# Mutating a nanobody against a Mos1 transposase HTH domain-containing protein

A surface that mixes charged and oily side chains poses a chemical problem: a binder must cover the nonpolar patches without stranding charges away from water or a partner. Our target, a Mos1 transposase HTH domain-containing protein from Trichuris suis, offers such a site, with arginines and acids among hydrophobic helical faces.

Target: MENRVDVRFQQRAVIKFLFHEGVSSDEIHRRLLEVYKDDALSYPRVKFWIAEFRRGRESICDEPRSGRPIEAASNENVAAMNKMVLENRRIAIAEIMARTKLSCGTVESILRDHLRL

Starting nanobody: QVQLQESGGGLVQAGGSLRLSCAASGSTISYYTIGWYRQAPGKEREFVAGITYNGNTDYADSVKGRFTISRDNAKNTVYLQMNSLKPEDTAVYYCAVDADVLMLYIPREPEFYDYWGQGTQVTVSS

Co-folded model of the target and the binder:
């Protein structure tokens, strides 16, 4: 079954790549529409991500704007993620986020620091 | 495609309460940010409240403490509980979906919302 969450999440990586290639925002959006059709990110959202990458953002994760504390990597969250990874070693970050309600940054931190992935 | 249908609007006396519902169909909204907007006659559409996929909320200053946004992903529905209603809350209320996924940010700019309901009228009498 095609995962619509993954399709939209992956577009951020496509935008990042094309932006660093020097492709204009209009052309990036046109290519997304051609490939993703109804699942394509809107032009305002494409411009949002381009602006973020232009400012030097390295991650495709959304970050808190208000400086709110990042969720801690609790033992419960680490155990839940470990179980999910053992069930499916190719599980996508977006699926982990959706199931755990954790932020992208927290999921990446747990994968890197606690599960050595 | 997500289709949104608001309900629960009506006429209520000042000081009263209403609960609005925004039922989604066509796709799950569990991964999306949902916003409520309102538009009074002769005014621009304004942000009221929003909720992220993981439950973070934001409110316009004019409704903070009186309104509560919540979501029930099992019912594919978002709610706006409106308490201590005032005549200035009179408006058509719209729910909207930001279809970018897993965002921690709640946009206040309506241009970021991809799908909109038809609206439900709320009228608060003095």
């Amino acid at each position: 079954m095609e995962n619509r969450v993954d399709v939209r999440f992956q577009q951020r990586a496509v935008i990042k790549f094309l932006f660093h290639e020097g492709v204009s925002s209009d052309e990036i959006h046109r290519r997304l529409l051609e490939v993703y059709k109804d699942d394509a990110l809107s032009y305002p959202r494409v411009k949002f991500w381009i602006a973020e990458f232009r400012r030097g953002r390295e991650s495709i994760c959304d970050e808190p704007r208000s400086g709110r504390p990042i969720e801690a990597a609790s033992n419960e969250n680490v155990a839940a993620m470990n179980k999910m990874v053992l069930e499916n070693r190719r599980i996508a970050i977006a699926e982990i986020m959706a199931r755990t309600k954790l932020s992208c940054g927290t999921v990446e931190s747990i994968l890197r620091d606690h599960l050595r992935l | 495609q997500v289709q949104l249908q608001e309900s629960g609007g009506g006429l209520v006396q000042a000081g009263g309460s209403l609960r609005l519902s925004c039922a989604a169909s066509g796709s799950t909204i569990s991964y999306y940010t949902i916003g409520w907007y309102r538009q009074a006659p002769g005014k621009e559409r304004e942000f009221v409240a929003g909720i992220t996929y993981n439950g973070n909320t934001d409110y316009a200053d004019s409704v903070k403490g009186r309104f509560t946004i919540s979501r029930d992903n099992a019912k594919n529905t978002v709610y706006l509980q409106m308490n201590s209603l005032k005549p200035e809350d009179t408006a058509v209320y719209y729910c909207a979906v930001d279809a970018d996924v897993l965002m921690l940010y709640i946009p206040r700019e309506p241009e970021f919302y991809d799908y909109w309901g038809q609206g439900t009228q709320v009228t608060v009498s003095s």

All structures and outcomes here are computed, not measured, with each mutation's effect inferred from how favorably a predicted interface is rated. Residues are numbered sequentially along each chain, without an antibody numbering scheme. Each trial mutates the reference, the best design so far, and is compared with it.

## Trial 1: D100E and M103N

Together, these CDR3 mutations are predicted to be severely damaging. In the reference, D100 forms salt bridges with target R12 and R45 and hydrogen-bonds to target W49, while M103 rests against target F48, W49 and D62. The variant cannot be placed reliably. A longer acid or a polar replacement for methionine could be responsible.

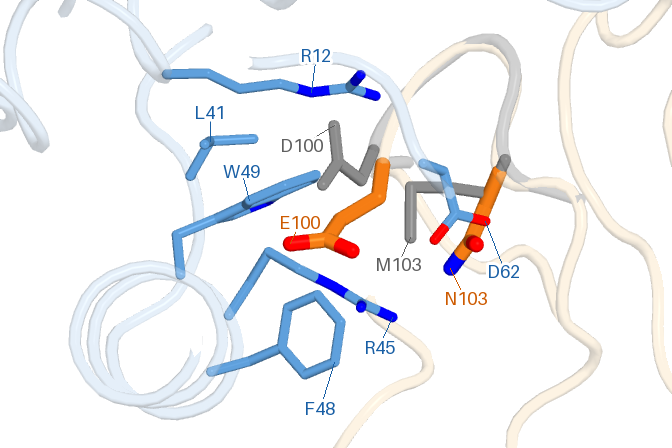
D100E and M103N overlaid on the earlier pose near target R12, R45, F48 and W49, with old side chains gray, new ones orange and target residues blue. These views use one predicted model apiece and draw its polar contacts as dashes; the text follows the consensus of the predictions, so the two can differ.

## Trial 2: Y53F and L104Q

Predicted affinity is higher with this pair, which becomes the reference. In CDR2, F53 still leans on target K101 but lacks tyrosine's hydrogen bond to the backbone of target L102. In CDR3, Q104 keeps the backbone hydrogen bond to target D62 and loses contact with target P64. Glutamine may suit these polar surroundings, though the contacts explain little and neither mutation can be credited alone.

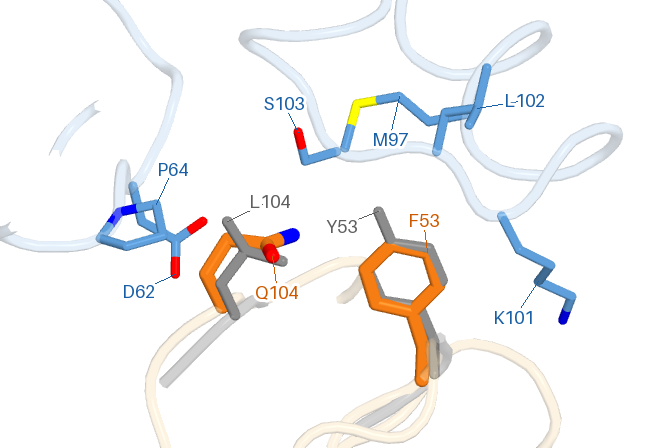
Y53F and L104Q with target D62, P64, K101, L102 and S103.

## Trial 3: T28N and Y115G

These mutations are predicted to be tolerated, with no clear gain, and the reference stays. CDR1 residue 28 trades contact with target M1 for a backbone hydrogen bond to target E2, which binder S27 also engages. CDR3 residue 115 stops grazing target R8, and binder L102 leaves target V5. Gains and losses may cancel.

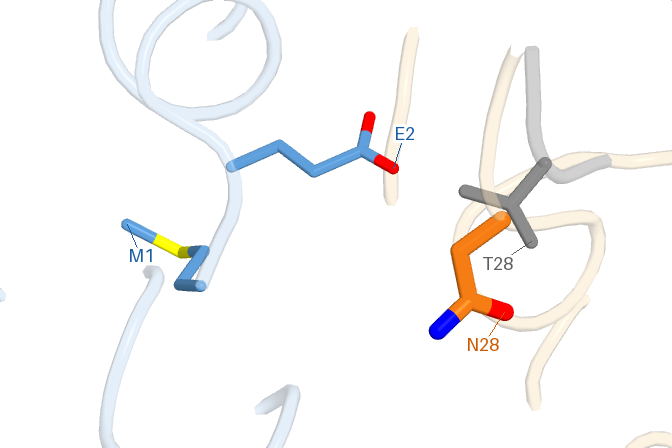
T28N with target M1 and E2.

## Trial 4: T28N and F112L

This combination is predicted to be advantageous and is carried forward. N28 now only brushes target E2. In CDR3, L112 keeps phenylalanine's contacts with target P44 and R45 but no longer reaches F48. A ring is evidently unnecessary here, although the contacts reveal neither why the pair helps nor which mutation matters.

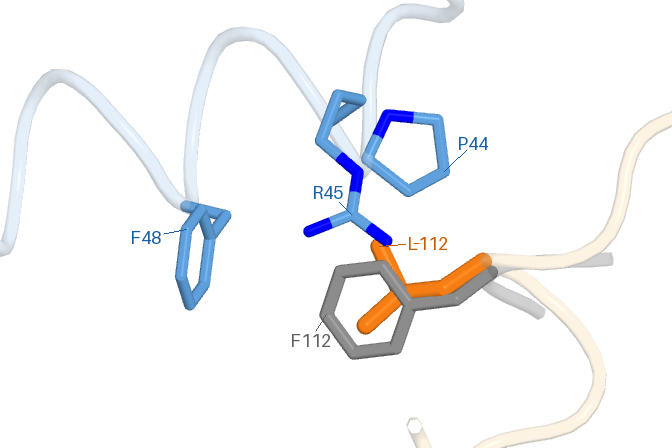
F112L with target P44, R45 and F48.

## Trial 5: L112R

With L112R, predicted affinity is much lower. Leucine lies against target P44 and R45, whereas the arginine variant has no dependable placement. Putting a positive charge beside target R45 probably causes repulsion.

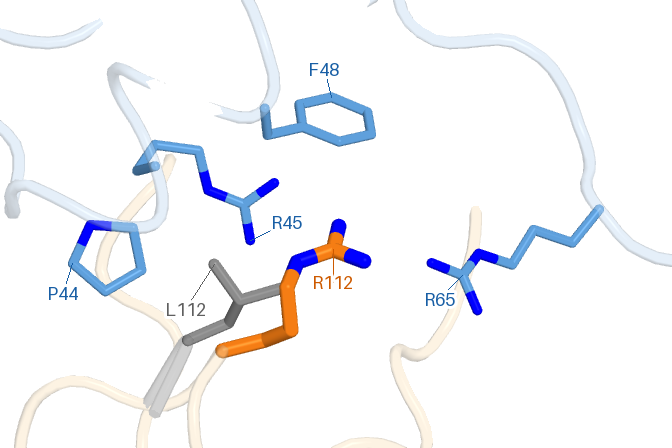
L112R with target P44, R45, F48 and R65.

## Trial 6: D98E

D98E in CDR3 is predicted to be damaging. Glutamate preserves the salt bridge to target R45 and adds packing against it, so the contacts do not explain the decline. The longer, more flexible side chain may be costlier to hold in place.

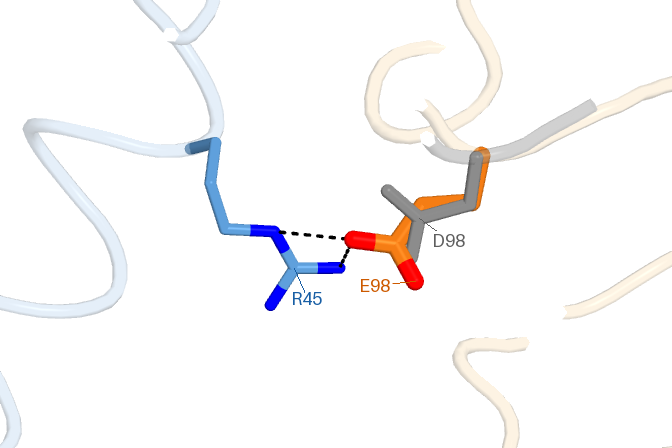
D98E with target R45.

## Trial 7: V101D

Predicted affinity is far lower after V101D in CDR3. Valine nestles against target V5, R8 and F9, and its backbone hydrogen-bonds to target R12. The variant's position is uncertain. Despite the nearby arginines, a carboxylate likely pays too much for leaving water to enter this oily patch.

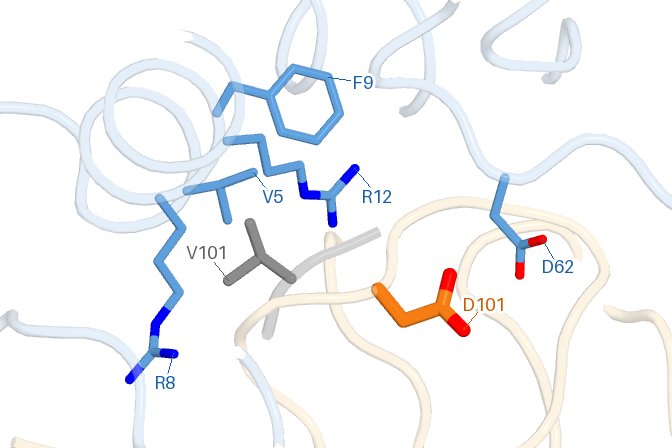
V101D with target V5, R8, F9 and R12.

## Trial 8: M103D

M103D is predicted to be highly damaging. Methionine covers target F48 and W49 and touches D62, but no convincing complex emerges with aspartate. The acid presumably covers the rings poorly and may also repel target D62.

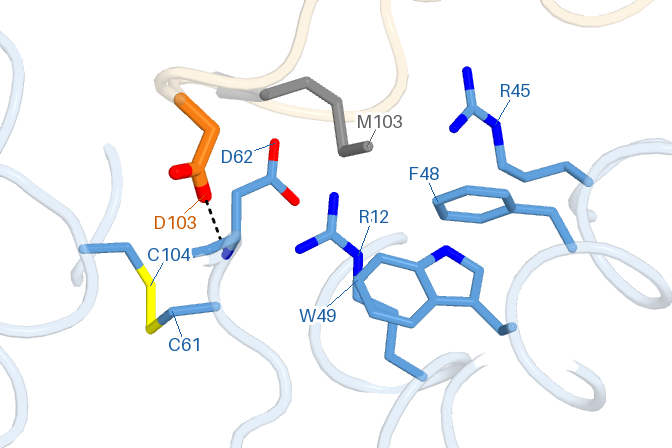
M103D with target F48, W49 and D62.

## Trial 9: L102F

Predicted affinity is higher with L102F in CDR3, making it the new reference. Like leucine, phenylalanine contacts target V5, A94 and M97, but it reaches A98 in place of F9. Binder F53 meanwhile loses touch with target M97. The broader ring may fill this hydrophobic space between helices better.

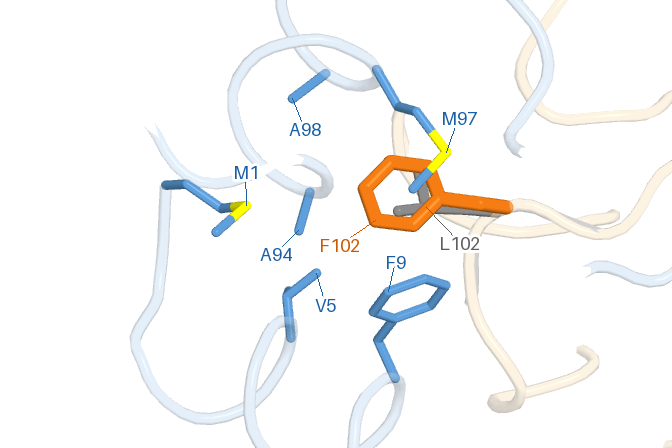
L102F with target V5, F9, A94, M97 and A98.

## Trial 10: M103S

The mutation M103S is predicted to be very damaging. Serine only skims target R12 and D62, abandoning F48 and W49, and a new contact between binder F102 and target F9 does not compensate. Since serine is uncharged, losing nonpolar bulk seems sufficient to hurt, which also fits the aspartate and asparagine variants.

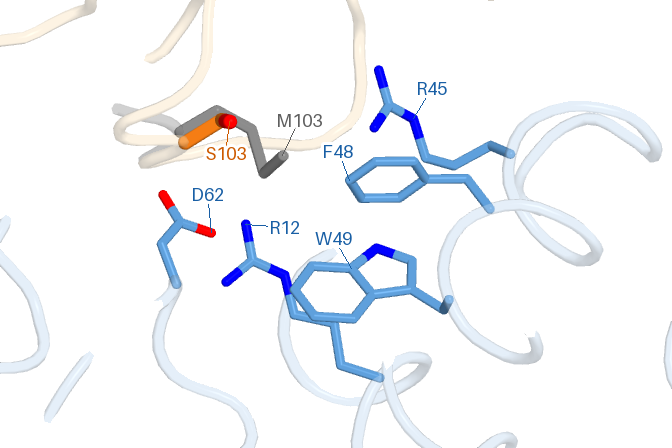
M103S with target R12, F48, W49 and D62.

## Trial 11: Y32L and D100Y

For this pair, predicted affinity is sharply lower. Y32 in CDR1 hydrogen-bonds to target R8, which a leucine side chain cannot do, and tyrosine lacks the charge that pairs D100 with target R12 and R45. The complex is poorly defined, and either change could be the cause.

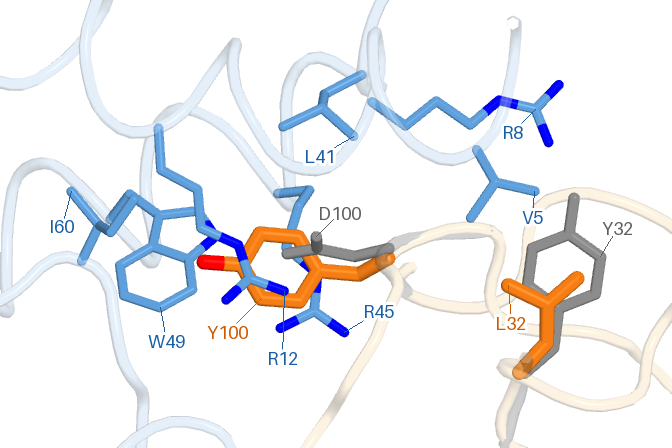
Y32L and D100Y overlaid on the earlier pose near target R8, R12, R45 and W49.

## Trial 12: F53G

F53G is predicted to be strongly damaging. The ring lies along target K101, and without it the nanobody has no clear seat. Glycine removes that packing surface and may loosen CDR2.

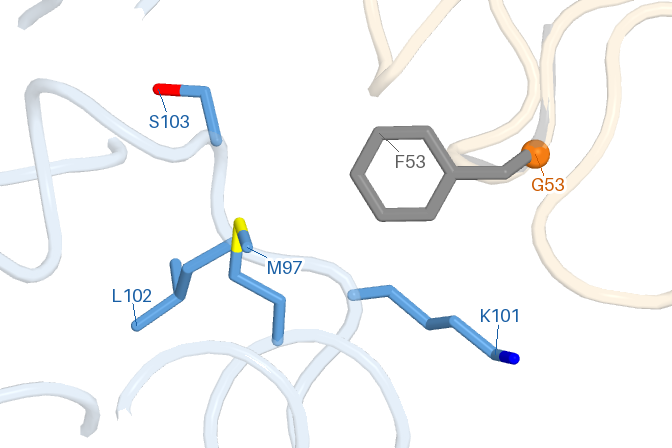
F53G overlaid on the earlier pose near target M97, K101 and L102.

## Trial 13: D98V

Predicted affinity ends up much lower with D98V. Valine cannot form aspartate's salt bridge to target R45, and the modelled arrangement becomes unreliable. Alongside the milder loss with glutamate, this suggests that charge matters most here, with length also contributing.

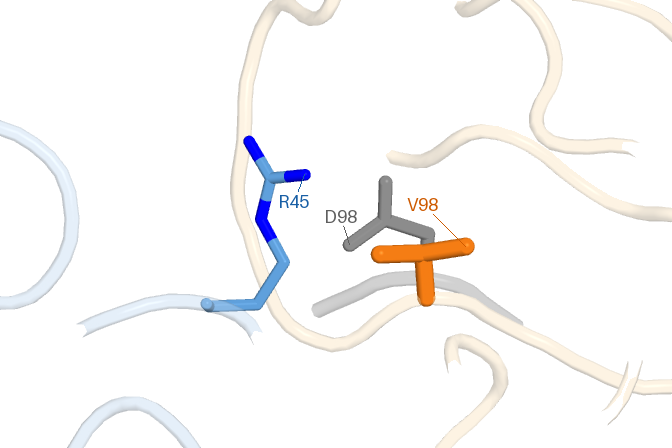
D98V with target R45.

## Trial 14: Y31T and D100V

These mutations are jointly predicted to be severely damaging. Y31 in CDR1 spans target M1, V5 and A98, a wide reach for threonine, while valine removes the charge facing target R12 and R45. No trustworthy structure results, and the two effects cannot be separated.

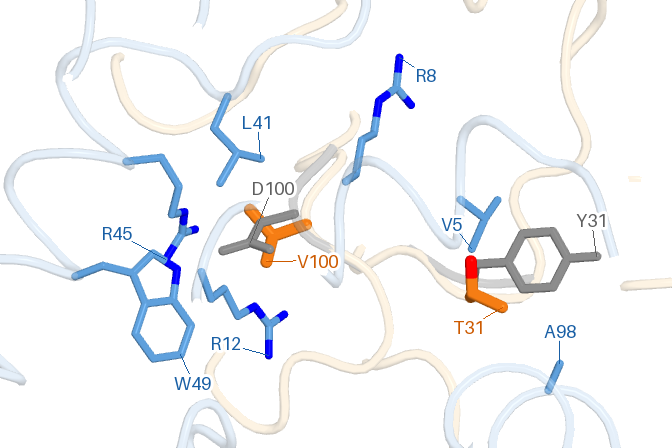
Y31T and D100V overlaid on the earlier pose near target V5, R12, R45 and A98.

## Trial 15: V101P

V101P is predicted to be highly advantageous and becomes the reference. Proline keeps the contacts with target V5 and F9, adds R8, and retains the backbone hydrogen bond to target R12. Binder F102 also gains target F9. Proline is nonpolar like valine, and its ring may additionally hold CDR3 in a shape that fits.

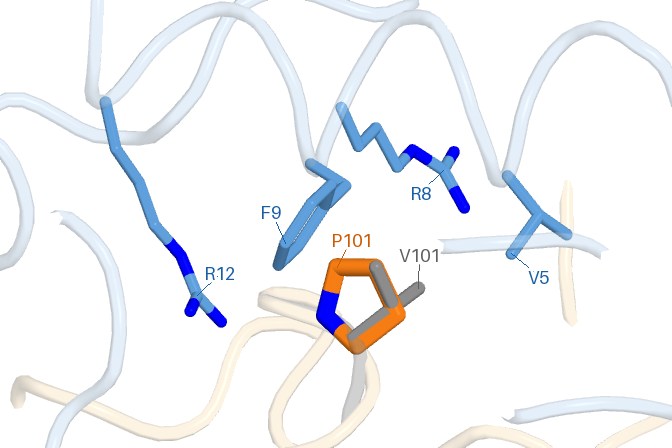
V101P with target V5, R8, F9 and R12.

## Trial 16: D100L

With D100L alone, predicted affinity is far lower. Leucine can replace neither the salt bridges to target R12 and R45 nor the hydrogen bond to target W49, and the variant's placement is doubtful. Losing this polar network could also account for the tyrosine and valine results at this position.

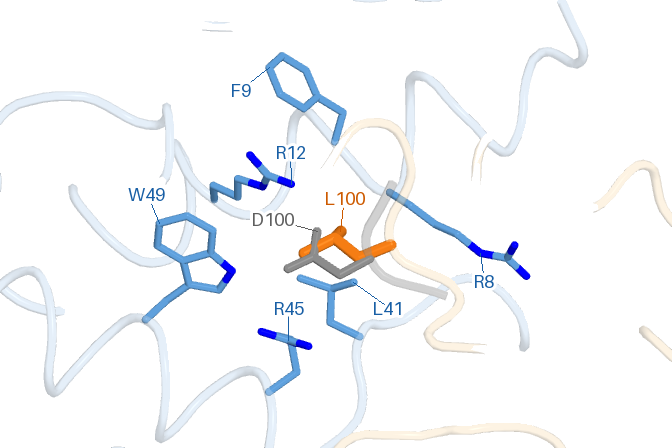
D100L overlaid on the earlier pose near target R12, L41, R45 and W49.

## Trial 17: Q104Y and D114Y

This CDR3 pair is predicted to be very damaging. Q104 sits against target E63 and S103, with its backbone bonded to target D62, while D114 only grazes target S42. The variant yields no credible complex. Either bulky ring might crowd the interface, but the cause is unresolved.

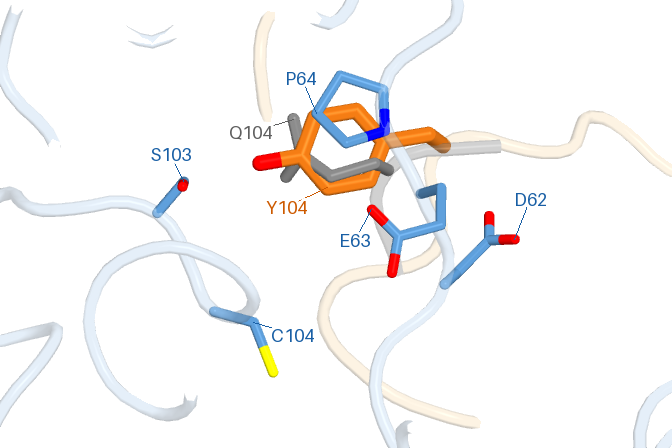
Q104Y with target D62, E63, P64 and S103.

## Trial 18: S27R and Y32V

Predicted affinity is much lower with these CDR1 mutations. R27 forms a salt bridge with target D39 but brings positive charge close to target R4 and R8. V32 loses tyrosine's hydrogen bond to R8, although binder Y115 gains one. Repulsion, the missing tyrosine or both may outweigh the new contacts.

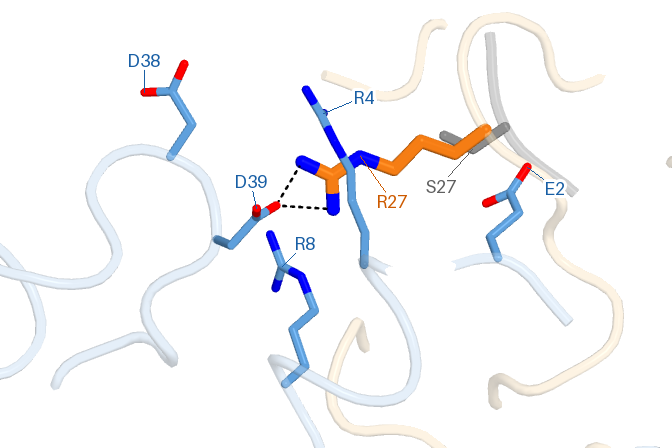
S27R with target E2, R4, R8 and D39.

## What this target wants

The best design comes from trial 15 and carries T28N, Y53F, V101P, L102F, L104Q and F112L. Its interface is modelled with confidence, and its predicted affinity is far higher than at the start.

Final nanobody: QVQLQESGGGLVQAGGSLRLSCAASGSNISYYTIGWYRQAPGKEREFVAGITFNGNTDYADSVKGRFTISRDNAKNTVYLQMNSLKPEDTAVYYCAVDADPFMQYIPREPELYDYWGQGTQVTVSS

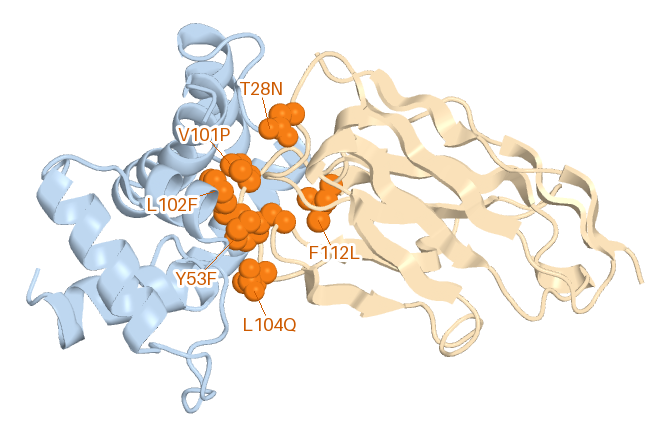
The whole final complex, with the target pale blue, the binder pale orange and side chains that differ from the start as orange spheres.

The predictions favor a CDR3 that pairs short acids with nonpolar neighbors. Binder D98 meets target R45, and D100 joins target R12, R45 and W49. Beside them, the favored residues are proline at 101 against target V5, R8 and F9, phenylalanine at 102 against target V5, A94, M97 and A98, and methionine at 103 over target F48 and W49.

Around this core, the models favor a ring at binder position 53 along target K101 and an uncharged, hydrophobic residue at 112. Binder Y31 and Y32 also look worth keeping, though neither was changed alone, as do the backbone hydrogen bonds from Q104 and Y105 to target D62.

The predictions disfavor removing or lengthening the two acids, putting small polar or acidic residues on the hydrophobic patches, stripping position 53 to glycine, and placing positive charge beside the target's arginines.